Target, KRR-R motif-containing protein 1: MEICGRYQSDKPGGGTYEFTSFTTYFAEYQLPKLSDSFSMVESALAEHGITYKLDLVKRYMIVITNERTKDPDMIHRARELIRLLSKTDVSPSMAIEILNGNLHHDFIKTGHQDGGLSKIHGISDERFAKRRNRFVKNLKGNSVTAAGTSLVHVKVVRKIVERCFVDNVNPAAVVKSLN
Starting binder, the first parent: MKLKMEIKPKYIVKDKKKKKEKKLTIKIEIEELKDDPDKIKGIIEGDDFIKEFIMNEKDGKEKFLEKVNEVIKEILKIKGIKEIEEIGYEIKLL

Computed backbone of the complex, before any changes:
């Protein structure tokens, strides 16, 4: 489908000249994973009428709605898919399970960014770094991703993260208290 | 034929300690070139810039988005923003 398709001005088939897209850039270390999984990701997105493009030279991914998109909200799940693939070590198969709703996830902001636990609760940079390292040794960054087949378990992980980062409780103690 | 689009790209300034989502509002007009019917001219206008690009009409949505992304990256680089993690668009004809 051409962007400016020659004089296709009518829309009896619906918005072929209207679309939603997201572009995500990724670091060089992701190249092998993304190159090896291209066909799998393309096929999974095509089932929802979403075009997937991967550029290994300029290092980006694009998801675009097309004429076969049946659920317009699926583009937002596709956006999360390419975010996970570009920014985390989540496997392509796991990211596809999240896309298809077979895997629940929660992206927990722990640092001082907008909506982060440390900003909301006034936790100093020093305390944040100490609590992050205790949560997972040598953990870096300002967010934690929980994923699992049970929504209840994903919510439990969020509670554990909150207790550890906000209430300064040892992760092992929180886990014991839940059983 | 002229196509007008309003696009609200989102971008994140990459800092290992801070990530901040920023928005840029742009309008894009697409015109057919009378001298070359196989090509189109895109005009991208923001609050403080106007940029143009030319592409083949048959290149499709993917190439169009590539051109727009390149322009947006140029504008943000001039504004001191070196790395972008994500750009999102909702594109509708006006």
């Amino acid at each position: 489908m051409e962007i400016c398709g020659r004089y296709q001005s009518d829309k009896p088939g619906g918005g072929t000249y209207e679309f939603t897209s997201f572009t995500t850039y990724f670091a060089e270390y992701q190249l092998p994973k993304l190159s090896d999984s291209f066909s799998m990701v393309e096929s999974a997105l095509a089932e929802h009428g979403i075009t997937y493009k991967l550029d290994l030279v300029k290092r980006y991914m694009i998801v675009i709605t097309n004429e076969r998109t049946k659920d317009p909200d699926m583009i937002h799940r596709a956006r999360e898919l390419i975010r996970l693939l570009s920014k985390t070590d989540v496997s392509p198969s796991m990211a596809i399970e999240i896309l298809n709703g077979n895997l629940h996830h929660d992206f927990i902001k722990t640092g001082h960014q907008d909506g982060g636990l440390s900003k909301i609760h006034g936790i100093s940079d020093e305390r944040f770094a100490k609590r992050r390292n205790r949560f997972v040794k040598n953990l870096k960054g300002n967010s934690v991703t929980a994923a699992g087949t049970s929504l209840v378990h994903v919510k439990v992980v969020r509670k554990i993260v909150e207790r550890c980062f906000v209430d300064n409780v040892n992760p092992a103690a929180v886990v014991k208290s839940l059983n | 034929m002229k196509l007008k689009m309003e696009i609200k790209p989102k971008y994140i300034v990459k800092d290992k300690k801070k990530k901040k989502e920023k928005k840029l509002t742009i309008k894009i007009e697409i015109e057919e070139l009378k001298d070359d019917p196989d090509k189109i001219k895109g005009i991208i206008e923001g609050d403080d810039f106007i940029k143009e690009f030319i592409m083949n009409e048959k290149d499709g949505k993917e190439k169009f988005l590539e051109k727009v992304n390149e322009v947006i990256k140029e504008i943000l680089k001039i504004k001191g923003i070196k790395e972008i993690e994500e750009i999102g668009y909702e594109i509708k004809l006006l």
All structures and effects described here are computed: each effect comes from how a structure prediction model scores the interface, and no experiment has confirmed any of them.

Problem: Two swaps are made in the binder, E70K on its helix and L93E in the loop at its C-terminal end. In the parent, Glu70 forms a salt bridge with the target's Lys58, and Leu93 rests against the target's Tyr17. What happens when both become the new residues?

Solution: The variant is predicted to weaken binding, so the parent stays as it is. The model no longer places the two chains together with confidence, so no new contacts can be read for Lys70 or Glu93. A likely factor is charge: Lys70 would put a positive group near Lys58, where the parent has an attractive pair. The two swaps came together, so their shares can't be separated.

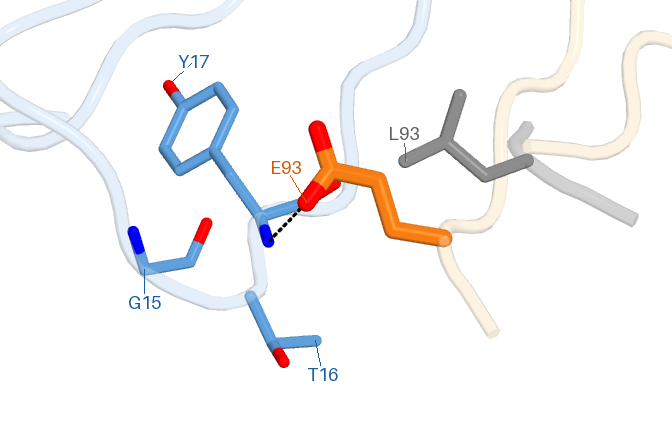
Close-up of L93E, with the old side chain in gray, the new one in orange and the target's Gly15, Thr16 and Tyr17 in blue. Throughout, dashed lines are the polar contacts of just the one model drawn; the description keeps to bonds found in a majority of the models.

Problem: The same parent now takes I84L and L93A. Ile84, in the loop before the binder's last strand, lies against the target's Tyr25, while Leu93 covers Tyr17. Does trimming one side chain and reshaping the other matter?

Solution: Hardly at all. The variant scores level with the parent, which is kept. Leu84 still meets Tyr25, Ala93 has no lasting contact with the target, and the binder shifts slightly, bringing its Glu86 against the target's Thr24. Leu84 is as greasy as Ile84, which probably explains why that contact survives. The loss at position 93 seems to cost little here, though the shift may hide a small penalty.

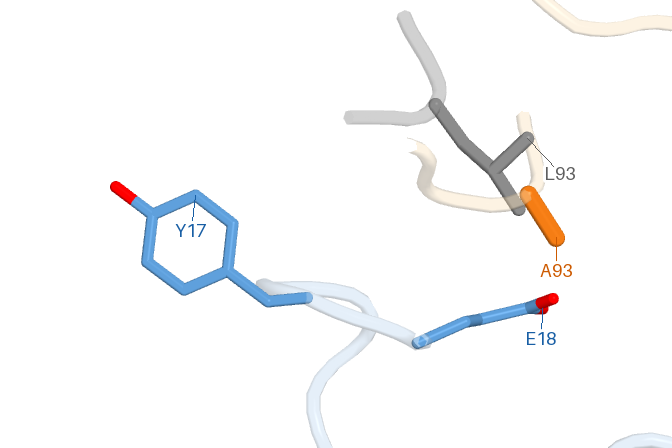
Close-up of L93A, with the target's Tyr17 and Glu18.

Problem: Three swaps enter the parent: M55L, E66K and E90Q. Met55 has no lasting target contact. Glu66, on the helix, forms a salt bridge with the target's Lys58 and a hydrogen bond with its Tyr60, although the target's acidic Asp55 is also near. Glu90, on the last strand, only grazes Phe19 and Thr20. Is the trio an improvement?

Solution: No; it is expected to reduce affinity, and the parent is retained. The predicted complex is too uncertain to show what the new side chains touch. Lys66 would replace attraction to Lys58 with repulsion, which may outweigh any relief near Asp55. Nothing here isolates the effect of Gln90.

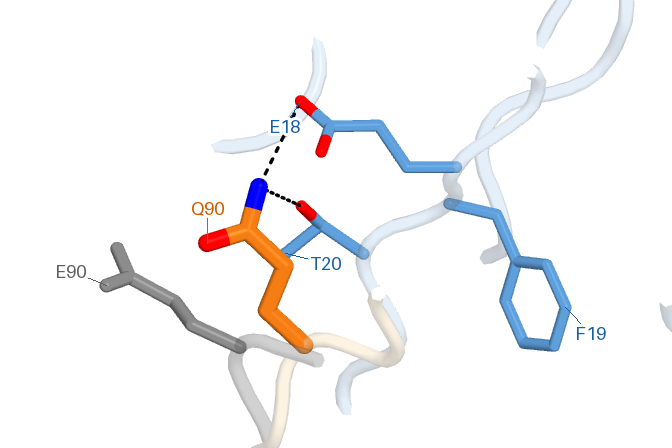
Close-up of E90Q, with the target's Glu18, Phe19 and Thr20.

Problem: Consider M1E together with I87N. Met1 makes no steady contact with the target. Ile87 sits in the middle of the last strand, where its backbone hydrogen-bonds with the target's Thr23 and its side chain lies on Tyr25. How does the pair fare?

Solution: It scores below the parent, which remains in place. No reliable arrangement of the complex emerges, so the fate of the Thr23 and Tyr25 contacts is unknown. Asn is polar where Ile offers a greasy surface to an aromatic ring, a plausible reason for the loss, though M1E was changed at the same time.

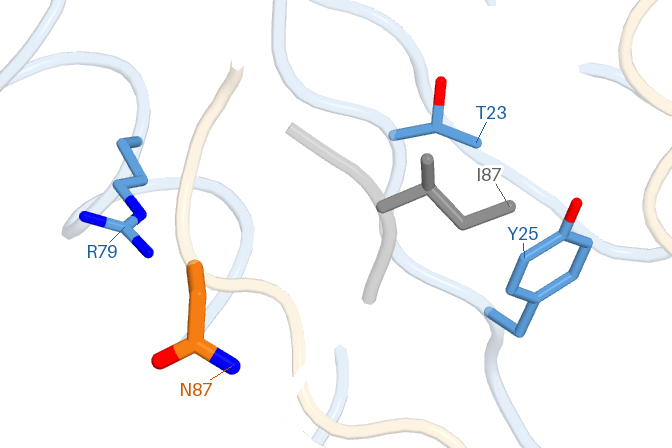
Close-up of I87N, the variant laid onto the earlier design's pose, with the target's Thr23, Tyr25 and Arg79.

Problem: Position 87 is tested again, this time as I87H, alongside D38W. Asp38 lies in a loop without lasting target contact; Ile87 is still the residue against Tyr25, paired through its backbone with Thr23. Can an aromatic ring replace the aliphatic chain?

Solution: The variant is predicted to weaken binding, and the parent carries on unchanged. Again the two chains have no trustworthy placement, so it is not known whether His87 meets Tyr25. His is aromatic but more polar than Ile, which may suit this greasy contact less well. The new Trp38 may also contribute.

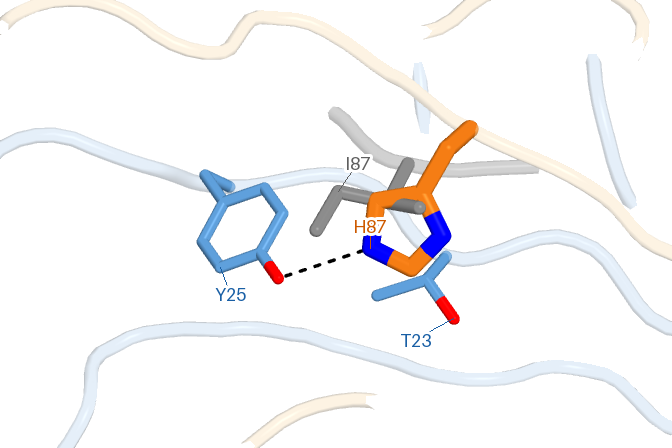
Close-up of I87H, with the target's Thr23 and Tyr25.

Problem: Now L65M and E86D are combined. Leu65, on the helix, nestles against the target's Phe19 and Ile64. Glu86, on the last strand, forms salt bridges with Arg79 and Arg83. Both swaps keep the general character of the side chain, so is the interface preserved?

Solution: Apparently not: affinity is expected to fall, and the parent is kept. The model gives no dependable view of the new contacts. Asp carries the same charge as Glu but on a shorter side chain, so it may reach the two arginines less well. Met65 could share the blame, since neither swap is tested alone.

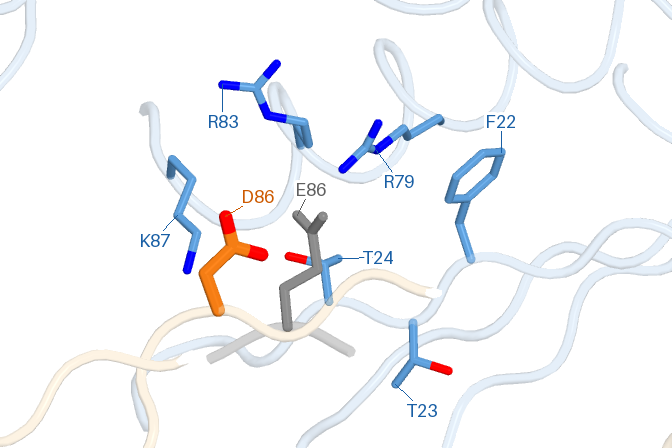
Close-up of E86D, with the target's Phe22, Thr23, Thr24, Arg79, Arg83 and Lys87.

Problem: D38E, F64L and E70K are introduced together. Asp38 has no steady contact. Phe64 lies on the target's Ile3 and Phe19 from the binder's helix, and Glu70 is paired with Lys58. What does the model make of this set?

Solution: The set scores below the parent, so none of it is carried forward. Its binding arrangement is unresolved, leaving Leu64 and Lys70 without readable contacts. As in the first variant, Lys70 would face Lys58 with like charge, a probable handicap. Whether the loss of Phe64's aromatic ring adds to it can't be told.

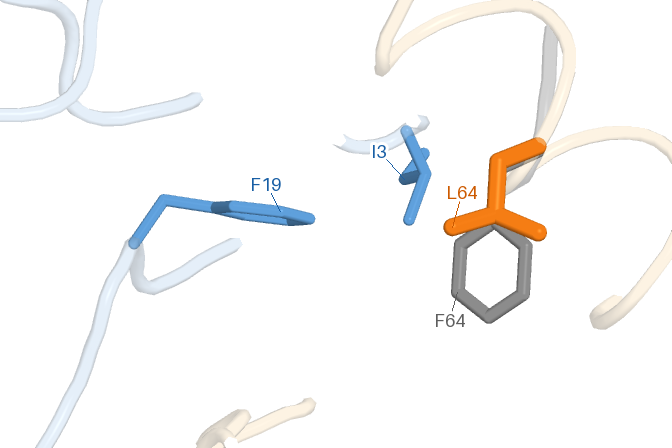
Close-up of F64L, with the target's Ile3 and Phe19.

Problem: Three charge-altering swaps are made: E62K, E85K and L93D. Glu62, on the helix, lies along the target's Lys53. Glu85, at the start of the last strand, forms a salt bridge with Lys87 while its backbone pairs with Tyr25. Leu93 covers Tyr17. Does the interface tolerate the new charges?

Solution: This variant is expected to reduce affinity, and the parent holds its place. The predicted pose is too poor to assign contacts. Lysines at 62 and 85 would each sit near a target lysine, so repulsion is a reasonable explanation, but the separate effects, including that of Asp93, remain unknown.

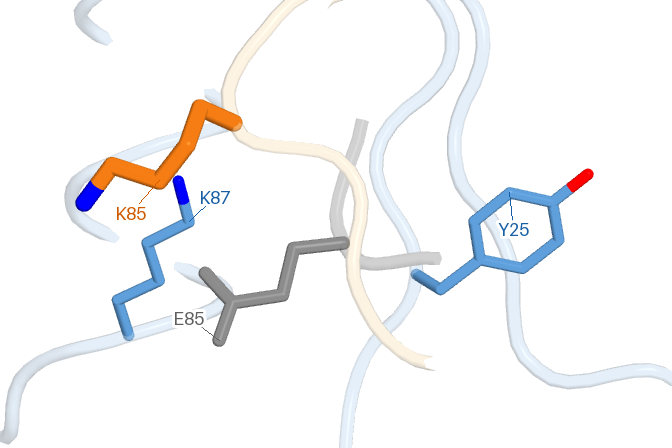
Close-up of E85K, the variant laid onto the earlier design's pose, with the target's Tyr25 and Lys87.

Problem: The next variant has I40V, E66K and I87V. Ile40 has no steady target contact; Glu66 bonds with Lys58 and Tyr60; Ile87 lies on Tyr25. Val is as greasy as Ile, only smaller. Is that close enough?

Solution: In this company, no. The variant is predicted to weaken binding and the parent is unchanged. The complex can't be placed reliably, so Val87's contacts are not visible. Lys66 again brings positive charge toward Lys58, as it did in the earlier losing trio, and this may be enough to explain the drop. Val87 therefore can't be judged by itself.

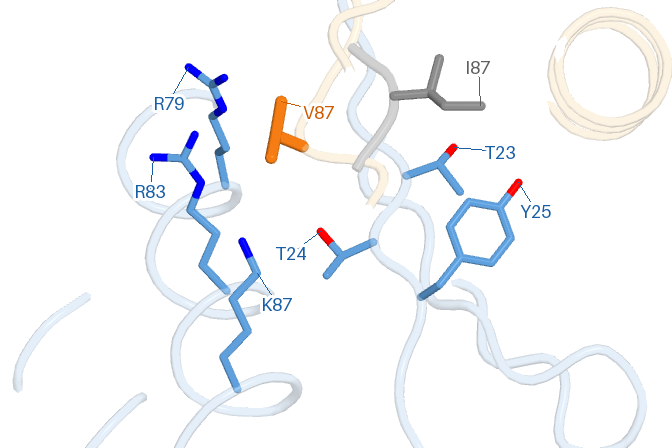
Close-up of I87V, the variant laid onto the earlier design's pose, with the target's Thr23, Thr24, Tyr25, Arg79, Arg83 and Lys87.

Problem: G60D and E86L are tried together. Gly60, in the loop before the helix, just brushes the target's Met1 and Glu2. Glu86 holds Arg79 and Arg83 through salt bridges. What follows when the acid at 86 gives way to a greasy side chain?

Solution: The result scores below the parent, which stays. No firm contacts can be described for either new residue. Leu has no charge to offer two arginines, so the loss of those salt bridges is a likely cause. Asp60, an acid placed near Glu2, may also hurt.

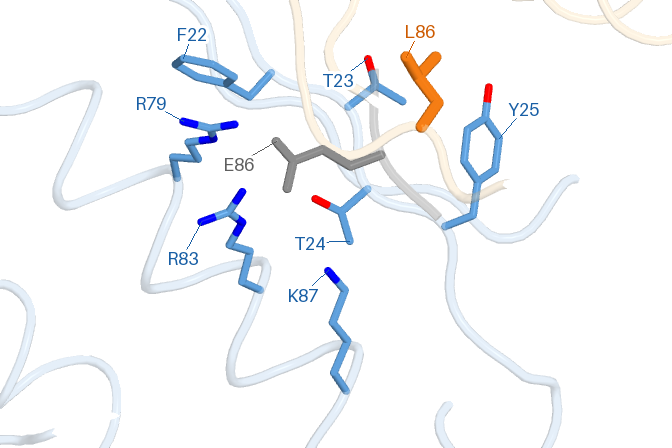
Close-up of E86L, the variant laid onto the earlier design's pose, with the target's Phe22, Thr23, Thr24, Tyr25, Arg79, Arg83 and Lys87.

Problem: Here D59E accompanies I87M. Asp59 is in the loop before the helix, without lasting target contact, and Ile87 still covers Tyr25. Does a longer, unbranched greasy side chain serve as well there?

Solution: Affinity is expected to fall, and the parent is retained. Once more the model finds no settled complex, so Met87 has no contacts to report. Met differs from Ile in shape more than in polarity, which hints that fit matters at this position, though D59E was not tested separately.

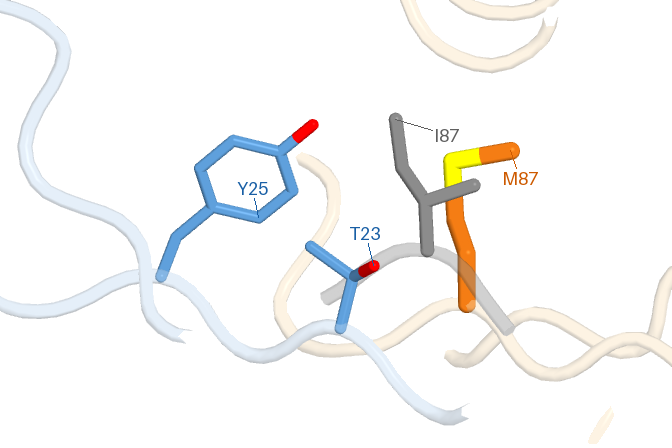
Close-up of I87M, with the target's Thr23 and Tyr25.

Problem: K10N, E57K and K61Q are added to the parent. Lys10 has no steady contact. Glu57, in the loop before the helix, only grazes the target's acidic Glu2. Lys61, at the start of the helix, lies on Ile3 and Phe19. How does this exchange of charges turn out?

Solution: It is predicted to strengthen binding, and all three swaps pass into the new parent. Asn10 still touches nothing steadily, Lys57 lightly meets Ile3, and Gln61 now rests on Ile64. Glu66 loses its hydrogen bond with Tyr60. Removing an acid from beside Glu2 may help, but the contacts don't show which swap matters most.

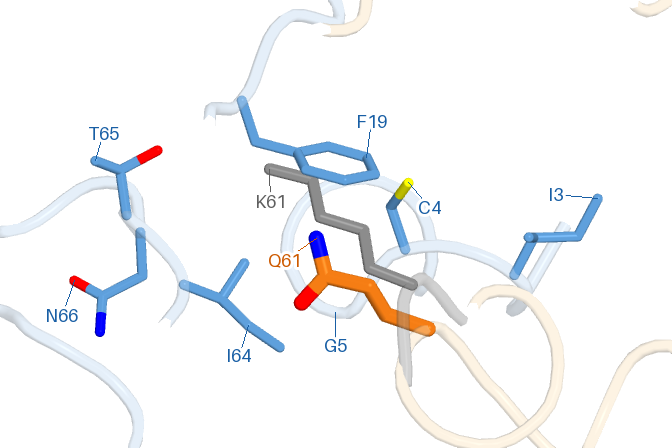
Close-up of K61Q, with the target's Ile3, Cys4, Gly5, Phe19, Ile64, Thr65 and Asn66.

Problem: The new parent receives Q61L, E90K and L93N. Gln61 lies against Ile64, Glu90 grazes Phe19 and Thr20, and Leu93 covers Tyr17. Would a greasier residue at 61 and more polar ones at the far end be an advantage?

Solution: The variant scores below the parent, so Gln61, Glu90 and Leu93 stay. The chains lack a confident arrangement, and the contacts don't explain the result. Asn93 is polar where Leu met an aromatic ring, which may count against it, but this is no more than a possibility among three swaps.

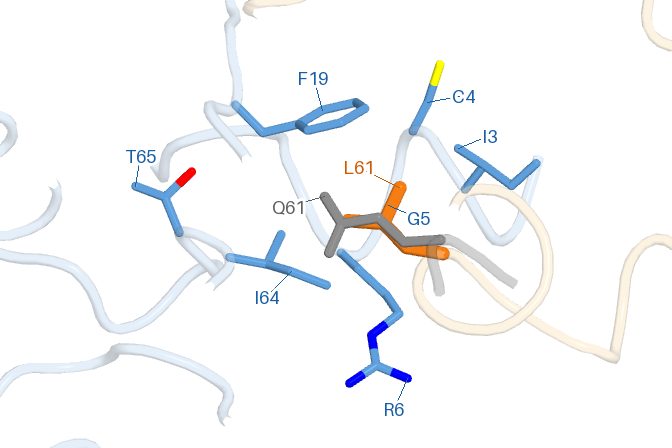
Close-up of Q61L, with the target's Ile3, Cys4, Gly5, Arg6, Phe19, Ile64 and Thr65.

Problem: K57E, K58Q and N69S change the loop before the helix and the helix itself. Lys57 lightly meets the target's Ile3, the binder's Lys58 lies along Glu2, and Asn69 hydrogen-bonds with Thr23. What is the effect of all three?

Solution: A large loss: the variant scores far below the parent, which is kept. No credible pose remains from which to read contacts. The first two swaps strip positive charge from the area near the acidic Glu2, a plausible contributor. Ser69, shorter than Asn, may also lose its reach to Thr23.

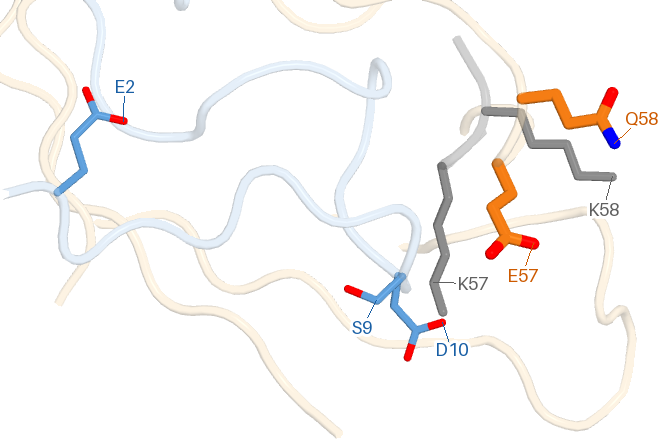
Close-up of K57E and K58Q, with the target's Glu2, Ser9 and Asp10.

Problem: L65V and I91T are made together. Leu65 lies on Phe19 and Ile64. Ile91, just past the last strand, pairs with Phe19 through its backbone and also covers it with its side chain. Do a smaller greasy residue and a polar one fit these places?

Solution: They are predicted to strengthen binding by a wide margin, and both join the parent. Val65 touches Phe19, Ser21, Ile62 and Ile64. Thr91 keeps the backbone pairing and the contact with Phe19, while its side chain adds hydrogen bonds to the backbone of Tyr17 and Phe19. The whole pose shifts: Ile30 reaches Tyr17, Gln61 bonds to the backbone of Thr65, and Glu62 moves from Lys53 to Thr51, while Glu66 gives up its salt bridge with Lys58. Thr's hydroxyl, which Ile lacks, probably helps, but the gain belongs to the pair.

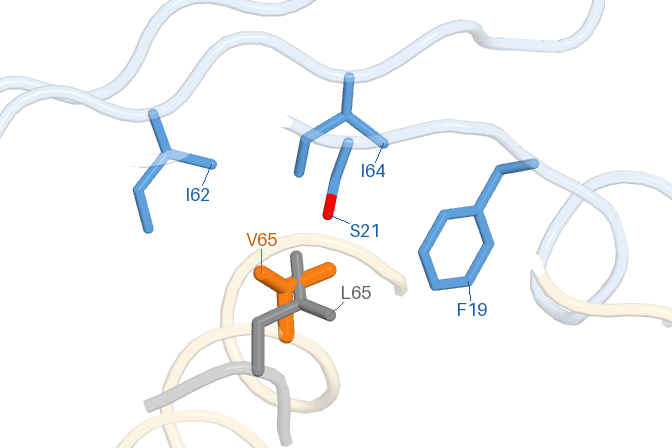
Close-up of L65V, with the target's Phe19, Ser21, Ile62 and Ile64.

Problem: K19I and E90Q are put into the current parent. Lys19, in a binder loop, is near the target's Lys109, a like charge. Glu90 only grazes Phe19 and Thr20. What do two neutral side chains do here?

Solution: The variant is expected to enhance affinity, and both swaps are carried forward. Ile19 has no steady target contact, while Gln90 now lies against Thr20. Taking a positive charge away from Lys109 is a likely benefit. How much Gln90 adds is not separable.

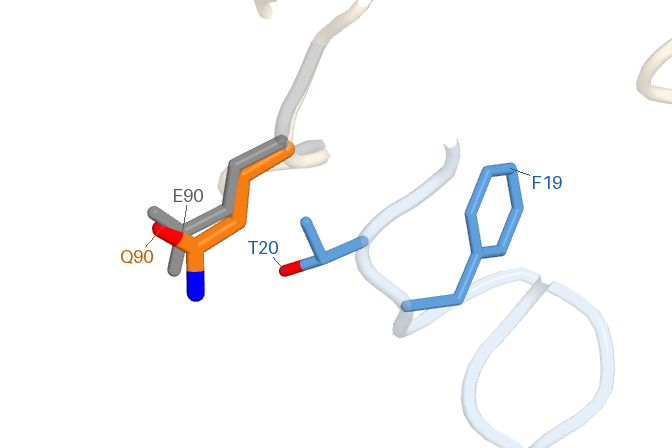
Close-up of E90Q, with the target's Phe19 and Thr20.

This last variant is the best design overall, scoring far above the start and carrying K10N, K19I, E57K, K61Q, L65V, E90Q and I91T: MKLKMEIKPNYIVKDKKKIKEKKLTIKIEIEELKDDPDKIKGIIEGDDFIKEFIMNKKDGQEKFVEKVNEVIKEILKIKGIKEIEEIGYQTKLL

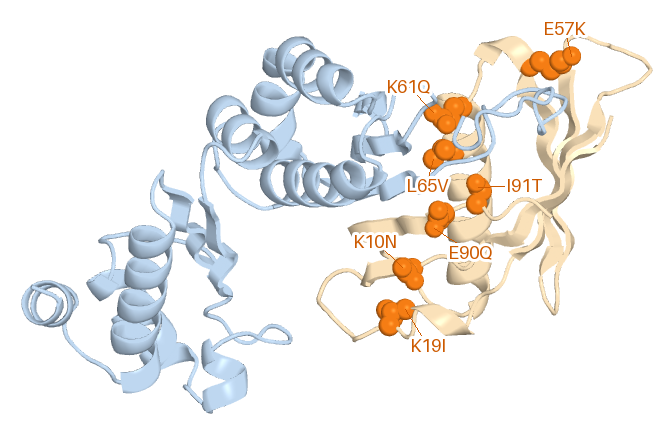
The whole final complex, with the target in pale blue, the binder in pale orange and the side chains that differ from the start as orange spheres.

What, then, does this target want from a binder? The predictions favor a last strand that pairs with the target's edge from Phe19 to Tyr25, backed by a helix. On the strand, position 87 faces Tyr25 and seems to want Ile: Asn, His, Val and Met all came with losses, though always beside another swap. Position 86 favors Glu, long and acidic, for Arg79 and Arg83; both Asp and Leu accompanied weaker predictions. Glu85 suits Lys87.

On the helix, acids at 66 and 70 suit the basic Lys53 and Lys58, and lysine at either place appeared only in losing variants. Position 65 wants a compact greasy residue such as Val, and position 61 a polar Gln, which in the final model bonds to the backbone of Thr16 and Thr65. Thr at 91 combines contact with Phe19 and hydrogen bonds to the target's backbone. Position 93 tolerates Ala but lost in company with Glu, Asp or Asn, so a nonpolar residue is the safer choice.

The main thing to avoid is like charge: lysine facing Lys53, Lys58, Lys87 or Lys109, and acid near Glu2. Position 90 stays open, since Gln appears in both a losing and a winning variant. Most swaps were tested in groups, so these lessons are leads to test one at a time.